# Editing a nanobody against a bacterial DNA polymerase

The target, a DNA-directed DNA polymerase from candidate-phyla bacteria (possibly a single domain): MIYIVHGDDISKSRILIQNQQKKLNIESRIEIDITNVTPEEIYEKSHSNDLFNNPPFMVLNITSAGKTNMDKYIEMLEKAPIATTIIILSGKSLPQTNIFIKNAERLKARINANEMVPQSNIFAFVDAVFYRQREKAYSELSKLLKDQVSSFEILSMFFYGLRTLSSAKFSSASFSKLHNFVKRKALSQANLFTENQIKEIFEELRIIDMKSKLSEISEELLIPMAIEKVLNS

The starting nanobody: QVQLVESGGGLVQAGGSLRLSCAASGSISEILISGWYRQAPGKQRELVATIDDGGSTYYADSVKGRFTISRDNAKNTVYLQMNSLKPEDTAVYYCRHLIQKGDEGLFYWGQGTQVTVSS

A model of the two together, with the target as the first chain:
């Protein structure tokens, strides 16, 4: 059975592949980038059951295929045994003129398109923290967590925000190289902190960062602790 | 339009090595954070490693000392060197960038690349 799974929401595409593999009770899969394989190798792998006579589960990644002639690849895919599962995967939205889409009926393929929805803006969170807006900071944190942004990525952006407002506060040479939107916000935020508060916040966040790397703080508490260190300084 | 493409995955025996690459293309002002995530069958996606624009890194405990993240800003590319691979490292590996686009900081994901470590 052949599936064409495409679109820029790769996480959703990968979940579909994982769910199909689990449904078929297949513990391993063959994942191949099409630029690294010949049509003949696809044919060979699609016909090669494992030592227990289980049919293959294959993911053929075509994202990087470019303008290479795919006619022979289509021919080999058409010859795949019905028991073999082949997922033709693209990280791009495929137009109707794409050779795999045009040949989907010939391949008896099912098509799934997964397109991204808008993601949370991490700068909305960082600005809420350094404008000392407690309620908004936690509201924006909730959005980031629902979008599965890791606590370590969020913590890195605390250091980014702190370096940025420090460059404004201390008039460093690096400040002049920032984008105009960043400069304007950094100047406004810097007015809410003294030099000593900035230094204290750096030290407190460094301790939190060190403890997180030593697994001494739970990930659920990491960011709330960082927020309160900024807000209570 | 920003797109991230992983490469370098595959099948390797336990104790072996792989190097993953993730190239970013499209309208990119600046990459603020680069990272690698992985998802094993039936498990939640987990953070593997991050590197920020200043070169500060984070590693999950399960990969410390075995994996090394690096970035090449001129090529908009992040790498994951994976050494001393174990069957437990079997997963789909995703790159992820936090990219500044004007006044917004937005996360972009790669398509994922399969890493399979056999006993």
């Amino acid at each position: 059975m052949i599936y064409i799974v495409h679109g820029d929401d790769i996480s959703k595409s990968r979940i579909l592949i994982q769910n199909q593999q689990k449904k078929l009770n297949i513990e391993s899969r063959i994942e191949i980038d099409i630029t690294n394989v010949t049509p003949e190798e696809i044919y060979e792998k699609s016909h090669s059951n494992d030592l227990f006579n289980n049919p293959p589960f294959m993911v053929l990644n075509i994202t990087s295929a470019g303008k290479t002639n795919m006619d022979k690849y289509i021919e080999m895919l058409e010859k795949a045994p019905i028991a073999t599962t082949i997922i033709i995967l693209s990280g791009k939205s495929l137009p109707q003129t794409n050779i795999f889409i045009k040949n989907a009926e010939r391949l008896k393929a099912r098509i799934n398109a997964n397109e991204m929805v808008p993601q949370s803006n991490i700068f909305a969170f960082v600005d809420a923290v350094f404008y000392r807006q407690r309620e908004k900071a936690y509201s924006e944190l909730s959005k980031l967590l629902k979008d599965q942004v890791s606590s370590f990525e969020i913590l890195s952006m605390f250091f980014y925000g702190l370096r940025t407002l420090s460059s404004a506060k201390f008039s460093s040479a690096s400040f002049s190289k920032l984008h105009n939107f960043v400069k304007r916000k950094a100047l406004s935020q810097a007015n809410l902190f003294t030099e000593n508060q900035i230094k204290e916040i750096f030290e407190e966040l460094r301790i939190i960062d060190m403890k997180s790397k030593l697994s001494e703080i739970s990930e659920e508490l990491l960011i709330p602790m960082a927020i309160e260190k900024v807000l209570n300084s | 339009q920003v797109q991230l493409v992983e490469s370098g995955g595959g099948l390797v025996q336990a104790g072996g090595s792989l190097r993953l690459s993730c190239a970013a293309s499209g309208s990119i002002s600046e990459i603020l954070i680069s990272g690698w995530y992985r998802q094993a069958p039936g498990k939640q996606r987990e953070l593997v490693a991050t590197i920020d624009d200043g070169g500060s890194t984070y590693y999950a405990d399960s990969v410390k000392g075995r994996f090394t993240i690096s970035r090449d800003n001129a090529k908009n590319t992040v790498y994951l060197q994976m050494n001393s691979l174990k069957p437990e490292d079997t997963a789909v590996y995703y790159c992820r960038h936090l990219i500044q686009k004007g006044d917004e900081g937005l996360f972009y994901w790669g398509q994922g690349t399969q890493v399979t470590v056999s006993s």

The site was largely helical, with hydrophobic target residues Ile122, Phe123 and Met157 alongside charged Glu153 and Arg163. All three nanobody binding loops, CDR1 to CDR3, reached it. Numbering is sequential along each chain, rather than by an antibody scheme. All structures and binding outcomes here were computed; none was measured.

## Step 1: Gly102Trp + Asp103Trp

Gly102Trp + Asp103Trp, in CDR3, came out behind the starting design in the prediction. Trp102 reached target His179 and Trp103 kept the aspartate's contact with target Phe181, but binder Leu106 left target Asn121. The bulky rings may have strained the loop.

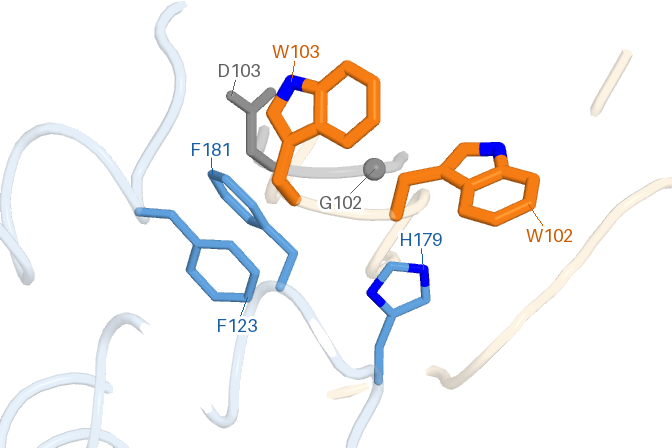
Gly102Trp + Asp103Trp, with old side chains in gray, new ones in orange, and target Phe123, His179 and Phe181 in blue. These views use one predicted model apiece and draw its polar contacts as dashes; the description keeps to bonds found in a majority of the models.

## Step 2: Gly105Lys + Leu106Asp

Gly105Lys + Leu106Asp put the design far behind in the prediction. Both original CDR3 residues had met target Asn121, and Gly105 had also hydrogen-bonded to target Ile122, backbone to backbone. The variant could not be placed reliably; such a close approach may leave no room for a side chain.

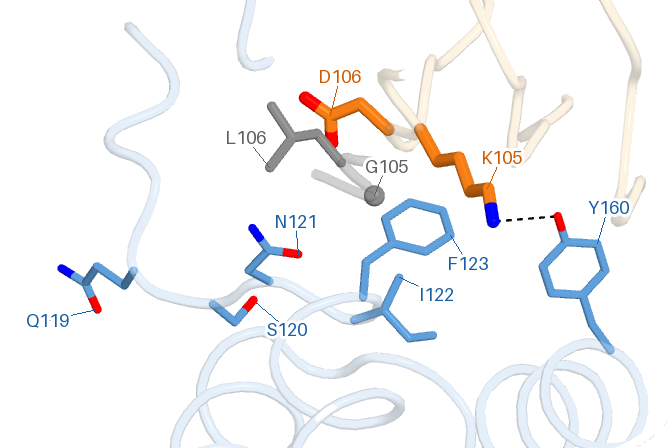
Gly105Lys + Leu106Asp with target Asn121, Ile122 and Phe123.

## Step 3: Tyr58Phe + Phe107Tyr

In the prediction, Tyr58Phe + Phe107Tyr came out behind. In CDR2, Phe58 kept target Phe152 and added Lys213, while in CDR3, Tyr107 lost target Ile122. A hydroxyl may suit that hydrophobic spot poorly, though neither edit was tried alone.

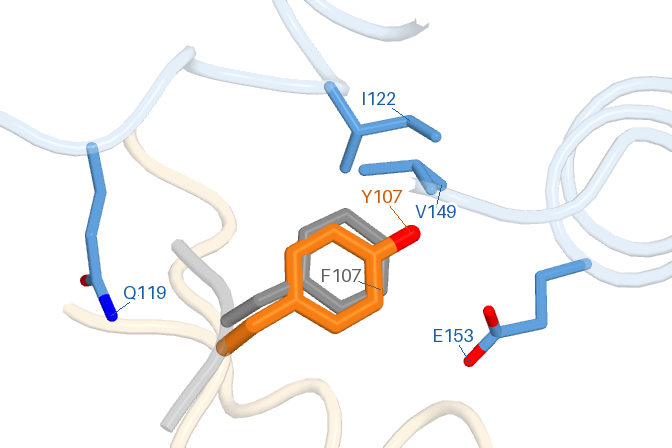
Phe107Tyr with target Gln119, Ile122 and Val149.

## Step 4: Gln100Met + Asp103Glu

The CDR3 pair Gln100Met + Asp103Glu came out ahead in the prediction and was carried forward. Gln100 had touched target Phe123; the flexible, nonpolar methionine also reached the rings of target His179 and Phe181. Glu103, longer than aspartate, kept target Phe181 and added a salt bridge to target Arg184, although later models lacked that bridge. Either edit could explain the gain.

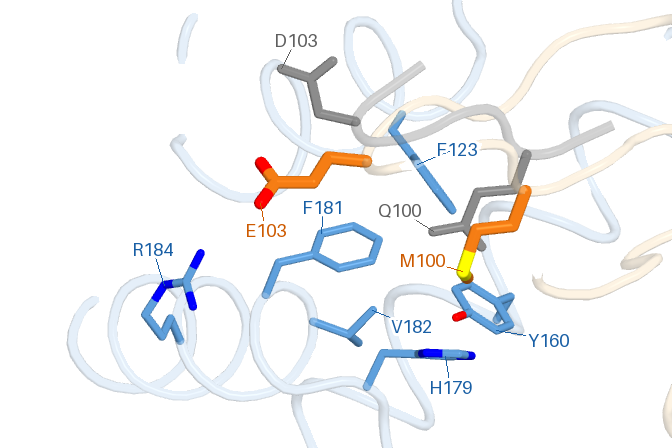
Gln100Met + Asp103Glu with target Phe123, His179, Phe181 and Arg184.

## Step 5: Ile33Leu + Gly54Ala

Adding Ile33Leu + Gly54Ala moved the design ahead in the prediction, and both edits stayed. In CDR1, Leu33 retained target Glu153 and Ser156 but lost Met157. In CDR2, Ala54 grazed target Arg163 where glycine had no lasting contact, and binder Asp52 gained a salt bridge to that arginine. The benefit may therefore have been partly indirect.

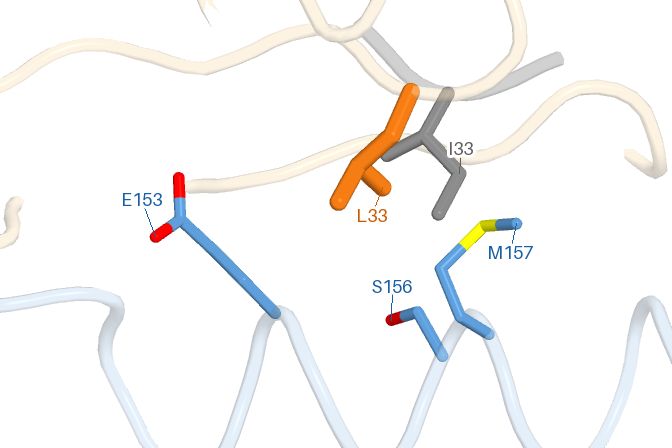
Ile33Leu with target Glu153, Ser156 and Met157.

## Step 6: Gly102Pro + Glu103Tyr

Gly102Pro + Glu103Tyr came out far behind the best design so far in the prediction. Tyr103 still met target Phe181, but Pro102 lost the glycine's faint contact there. Binder Gly105 also lost its backbone hydrogen bond with target Ile122, suggesting a distortion that spread along CDR3.

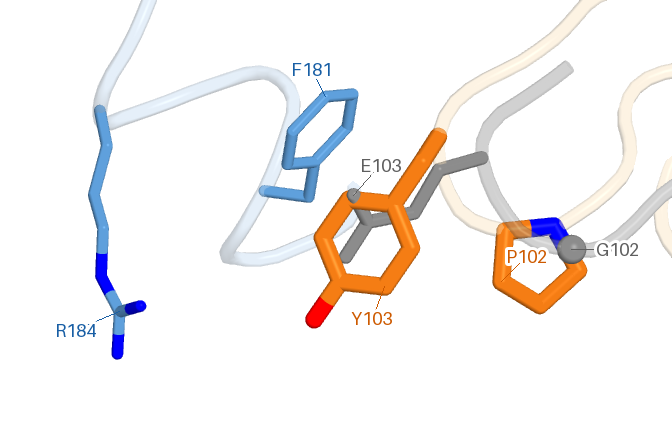
Gly102Pro + Glu103Tyr with target Phe181 and Arg184.

## Step 7: Leu106Tyr + Phe107Asn

With Leu106Tyr + Phe107Asn, the design fell far behind in the prediction. Binder position 106 moved from target Asn121 to Pro118. Phe107 had rested against target Ile122, Val149 and Glu153, whereas the small, polar asparagine only brushed target Gln119. The nanobody shifted, plausibly because it had lost a hydrophobic anchor.

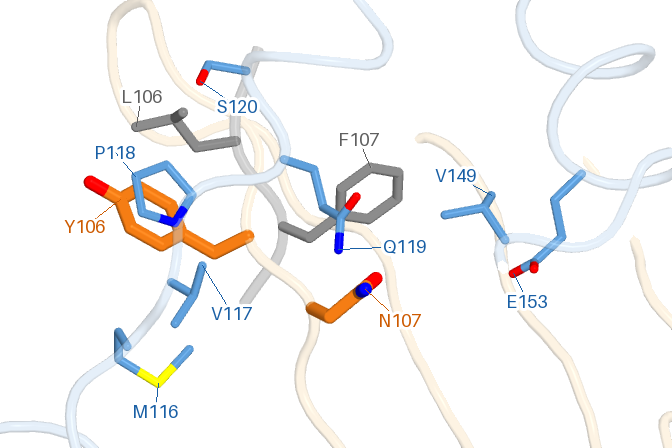
Leu106Tyr + Phe107Asn with target Pro118, Gln119 and Val149.

## Step 8: Met100Glu + Gly105Thr

The prediction placed Met100Glu + Gly105Thr far behind. Glu100 gave up the methionine's contacts with target Phe123 and Phe181. Thr105 touched target Phe123 but lacked the glycine's hydrogen bonds to target Asn121 and Ile122. A charge among aromatic rings and a crowded backbone were both plausible causes.

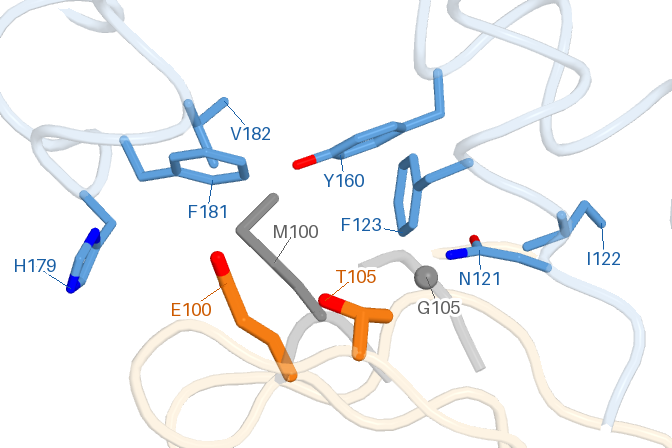
Met100Glu + Gly105Thr with target Asn121, Ile122, Phe123 and Phe181.

## Step 9: Gly102Pro

On its own, Gly102Pro came out behind in the prediction. Proline skimmed target Phe181 as glycine had, and binder Met100 gained target Val182, so the contacts did not explain the setback. The loop may need glycine's flexibility. The larger loss in step 6 suggested that Glu103Tyr had added a cost there.

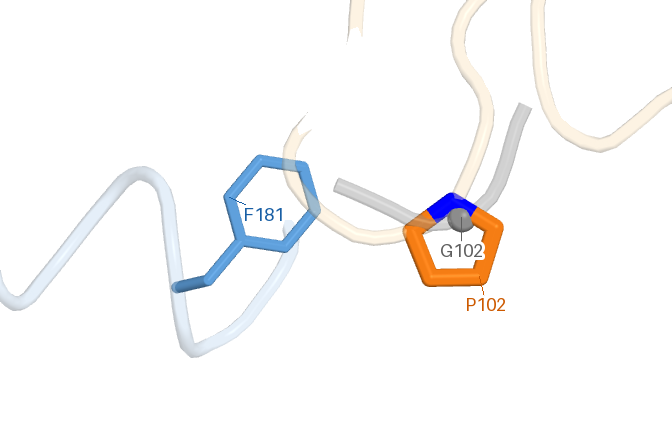
Gly102Pro with target Phe181.

## Step 10: Leu33Phe + Phe107Trp

Leu33Phe + Phe107Trp ended far behind in the prediction. Phe33 kept target Ser156 but lost Glu153, and Trp107 lost target Ile122. Elsewhere, hydrogen bonds to target Lys213 and Ser215 disappeared while CDR2 gained other contacts. The larger rings may have prevented a close fit.

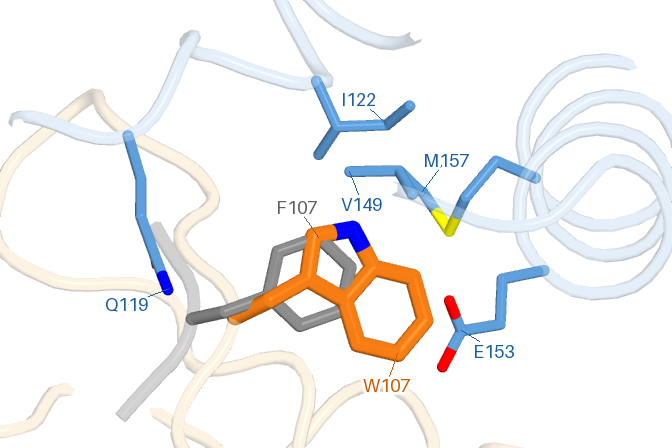
Phe107Trp with target Ile122, Val149 and Glu153.

## Step 11: Leu98Val

Leu98Val, in CDR3, came out ahead in the prediction and joined the best design so far. The shorter valine gave up target Ile122 but kept Met157. Binder Leu33 regained target Met157, binder Ala54 settled against target Arg163, and binder Phe107 exchanged target Glu153 for Leu144. Trimming one side chain apparently let others sit closer.

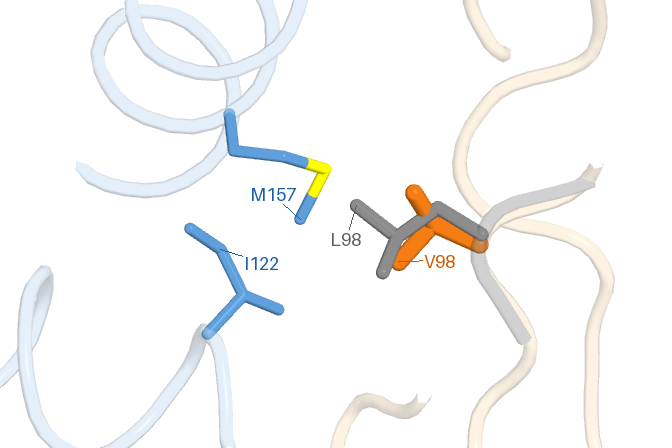
Leu98Val with target Ile122 and Met157.

## Step 12: Arg96Asn + Glu104Lys

The CDR3 edits Arg96Asn + Glu104Lys left the design far behind in the prediction. Lys104 still met target Asn121, but neutral Asn96 could not replace the arginine's salt bridge to target Glu153. The nanobody moved, and its Leu32 left target Met157 and Tyr160. The lost charge pair was the likelier cause, though it was not isolated.

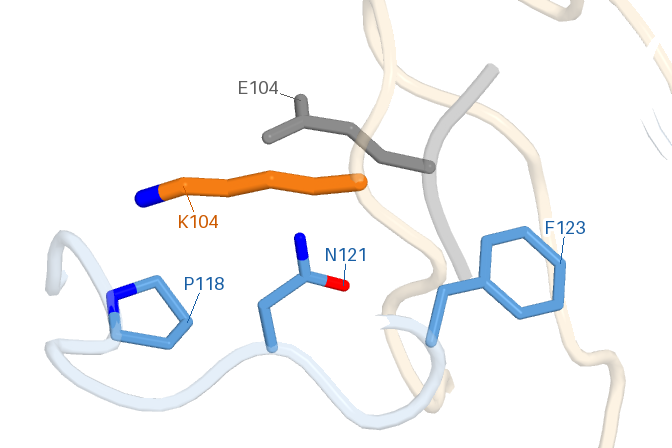
Glu104Lys with target Pro118, Asn121 and Phe123.

## Step 13: Asp52His

Asp52His, in CDR2, came out behind in the prediction. Histidine traded the salt bridge with target Arg163 for a hydrogen bond to target Ser156, and binder Ala54 also lost the arginine. The new bond seemingly did not make up for the missing negative charge.

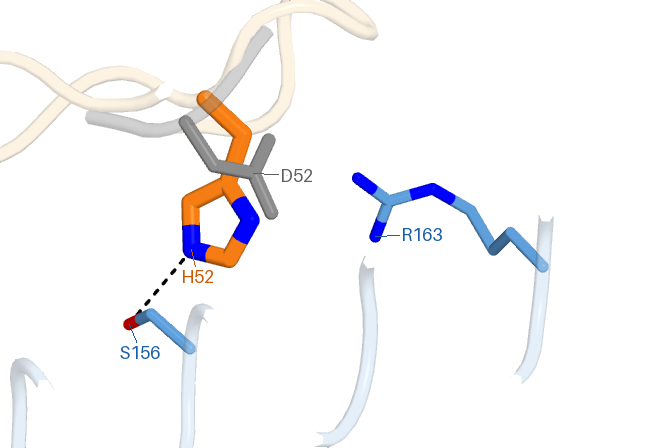
Asp52His with target Ser156 and Arg163.

## Step 14: Gly105Leu + Phe107Val

In the prediction, Gly105Leu + Phe107Val landed far behind. No dependable binding arrangement emerged. Leucine may have blocked the glycine's backbone approach to target Asn121 and Ile122, while valine was probably too short to span target Ile122, Leu144 and Val149 as phenylalanine had.

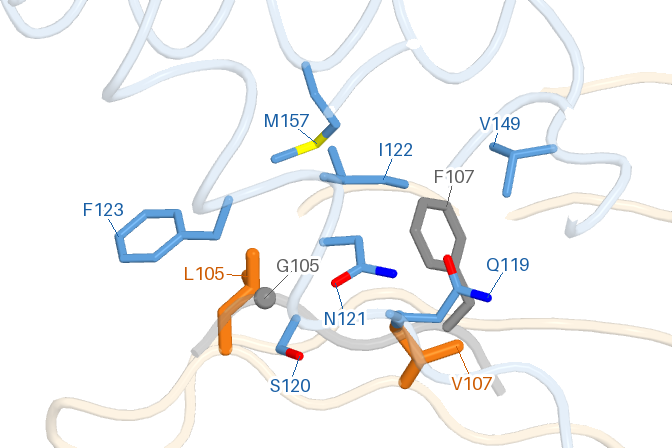
Gly105Leu + Phe107Val with target Asn121, Ile122 and Val149.

## Step 15: Glu30Gly

Glu30Gly came out about level in the prediction and was not kept. This CDR1 glutamate had only grazed target His179, and glycine made no persistent contact. Binder Met100 exchanged target Phe181 for Val182. The glutamate appeared to contribute little.

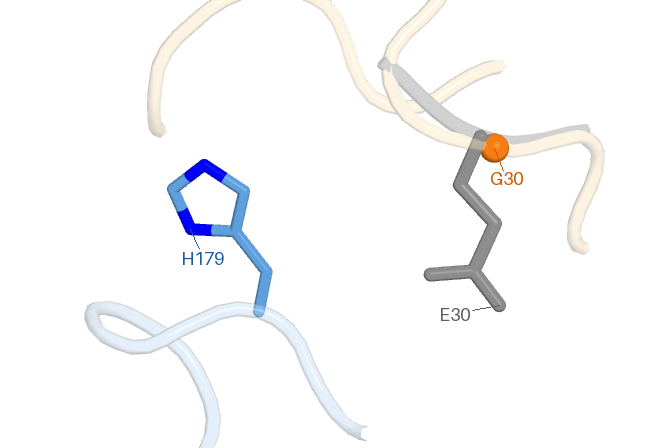
Glu30Gly with target His179.

## Step 16: Asp52Glu + Gly105Val

Asp52Glu + Gly105Val came out far behind in the prediction. The modelled complex was too uncertain to read contacts from. Glu52 preserved the charge that had paired with target Arg163, so suspicion fell more on branched Val105, at the spot where glycine had bonded to the target backbone. The edits were not tried separately.

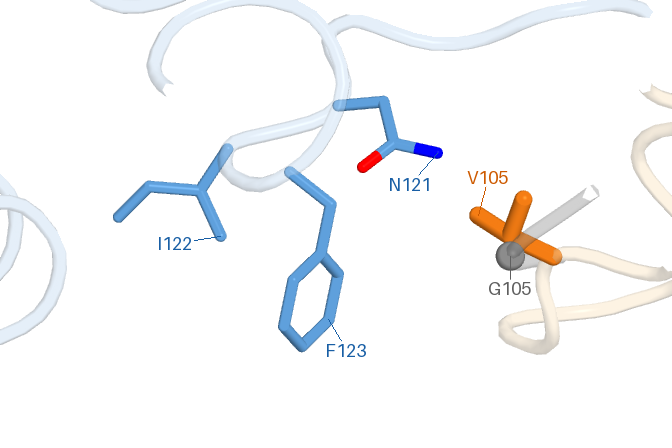
Gly105Val with target Asn121, Ile122 and Phe123.

## Ile33Leu + Gly54Ala + Leu98Val + Gln100Met + Asp103Glu

The best design overall, reached in step 11, came out far ahead of the start in the prediction, with a confidently modelled interface.

Its sequence: QVQLVESGGGLVQAGGSLRLSCAASGSISEILLSGWYRQAPGKQRELVATIDDAGSTYYADSVKGRFTISRDNAKNTVYLQMNSLKPEDTAVYYCRHVIMKGEEGLFYWGQGTQVTVSS

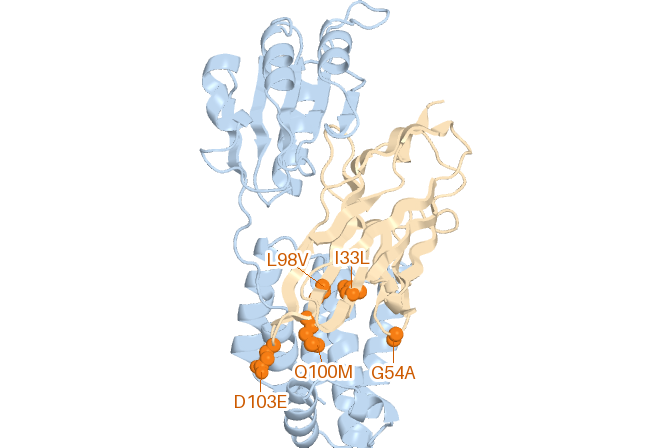
The final complex, with the target pale blue, the binder pale orange, and side chains changed from the start as orange spheres.

## What the target favored

The predictions favored glycine at binder position 105, hydrogen-bonded to target Asn121 and Ile122, and phenylalanine at 107, against target Ile122, Leu144 and Val149. Every variant replacing either came out behind, though each carried a second edit.

They also favored medium-sized hydrophobic side chains: binder Leu32, Leu33 and Val98 around target Met157, and binder Met100 among target Phe123, His179 and Phe181. Complementary charges completed the interface, with binder Arg96 facing target Glu153, and binder Asp52 and Asp53 facing target Arg163.

On the binder, the predictions argued against proline at 102 and histidine at 52. On the weaker evidence of paired edits, they also disfavored any side chain at 105, aromatic rings at 33, 102 or 103, a negative charge at 100, and loss of the positive charge at 96.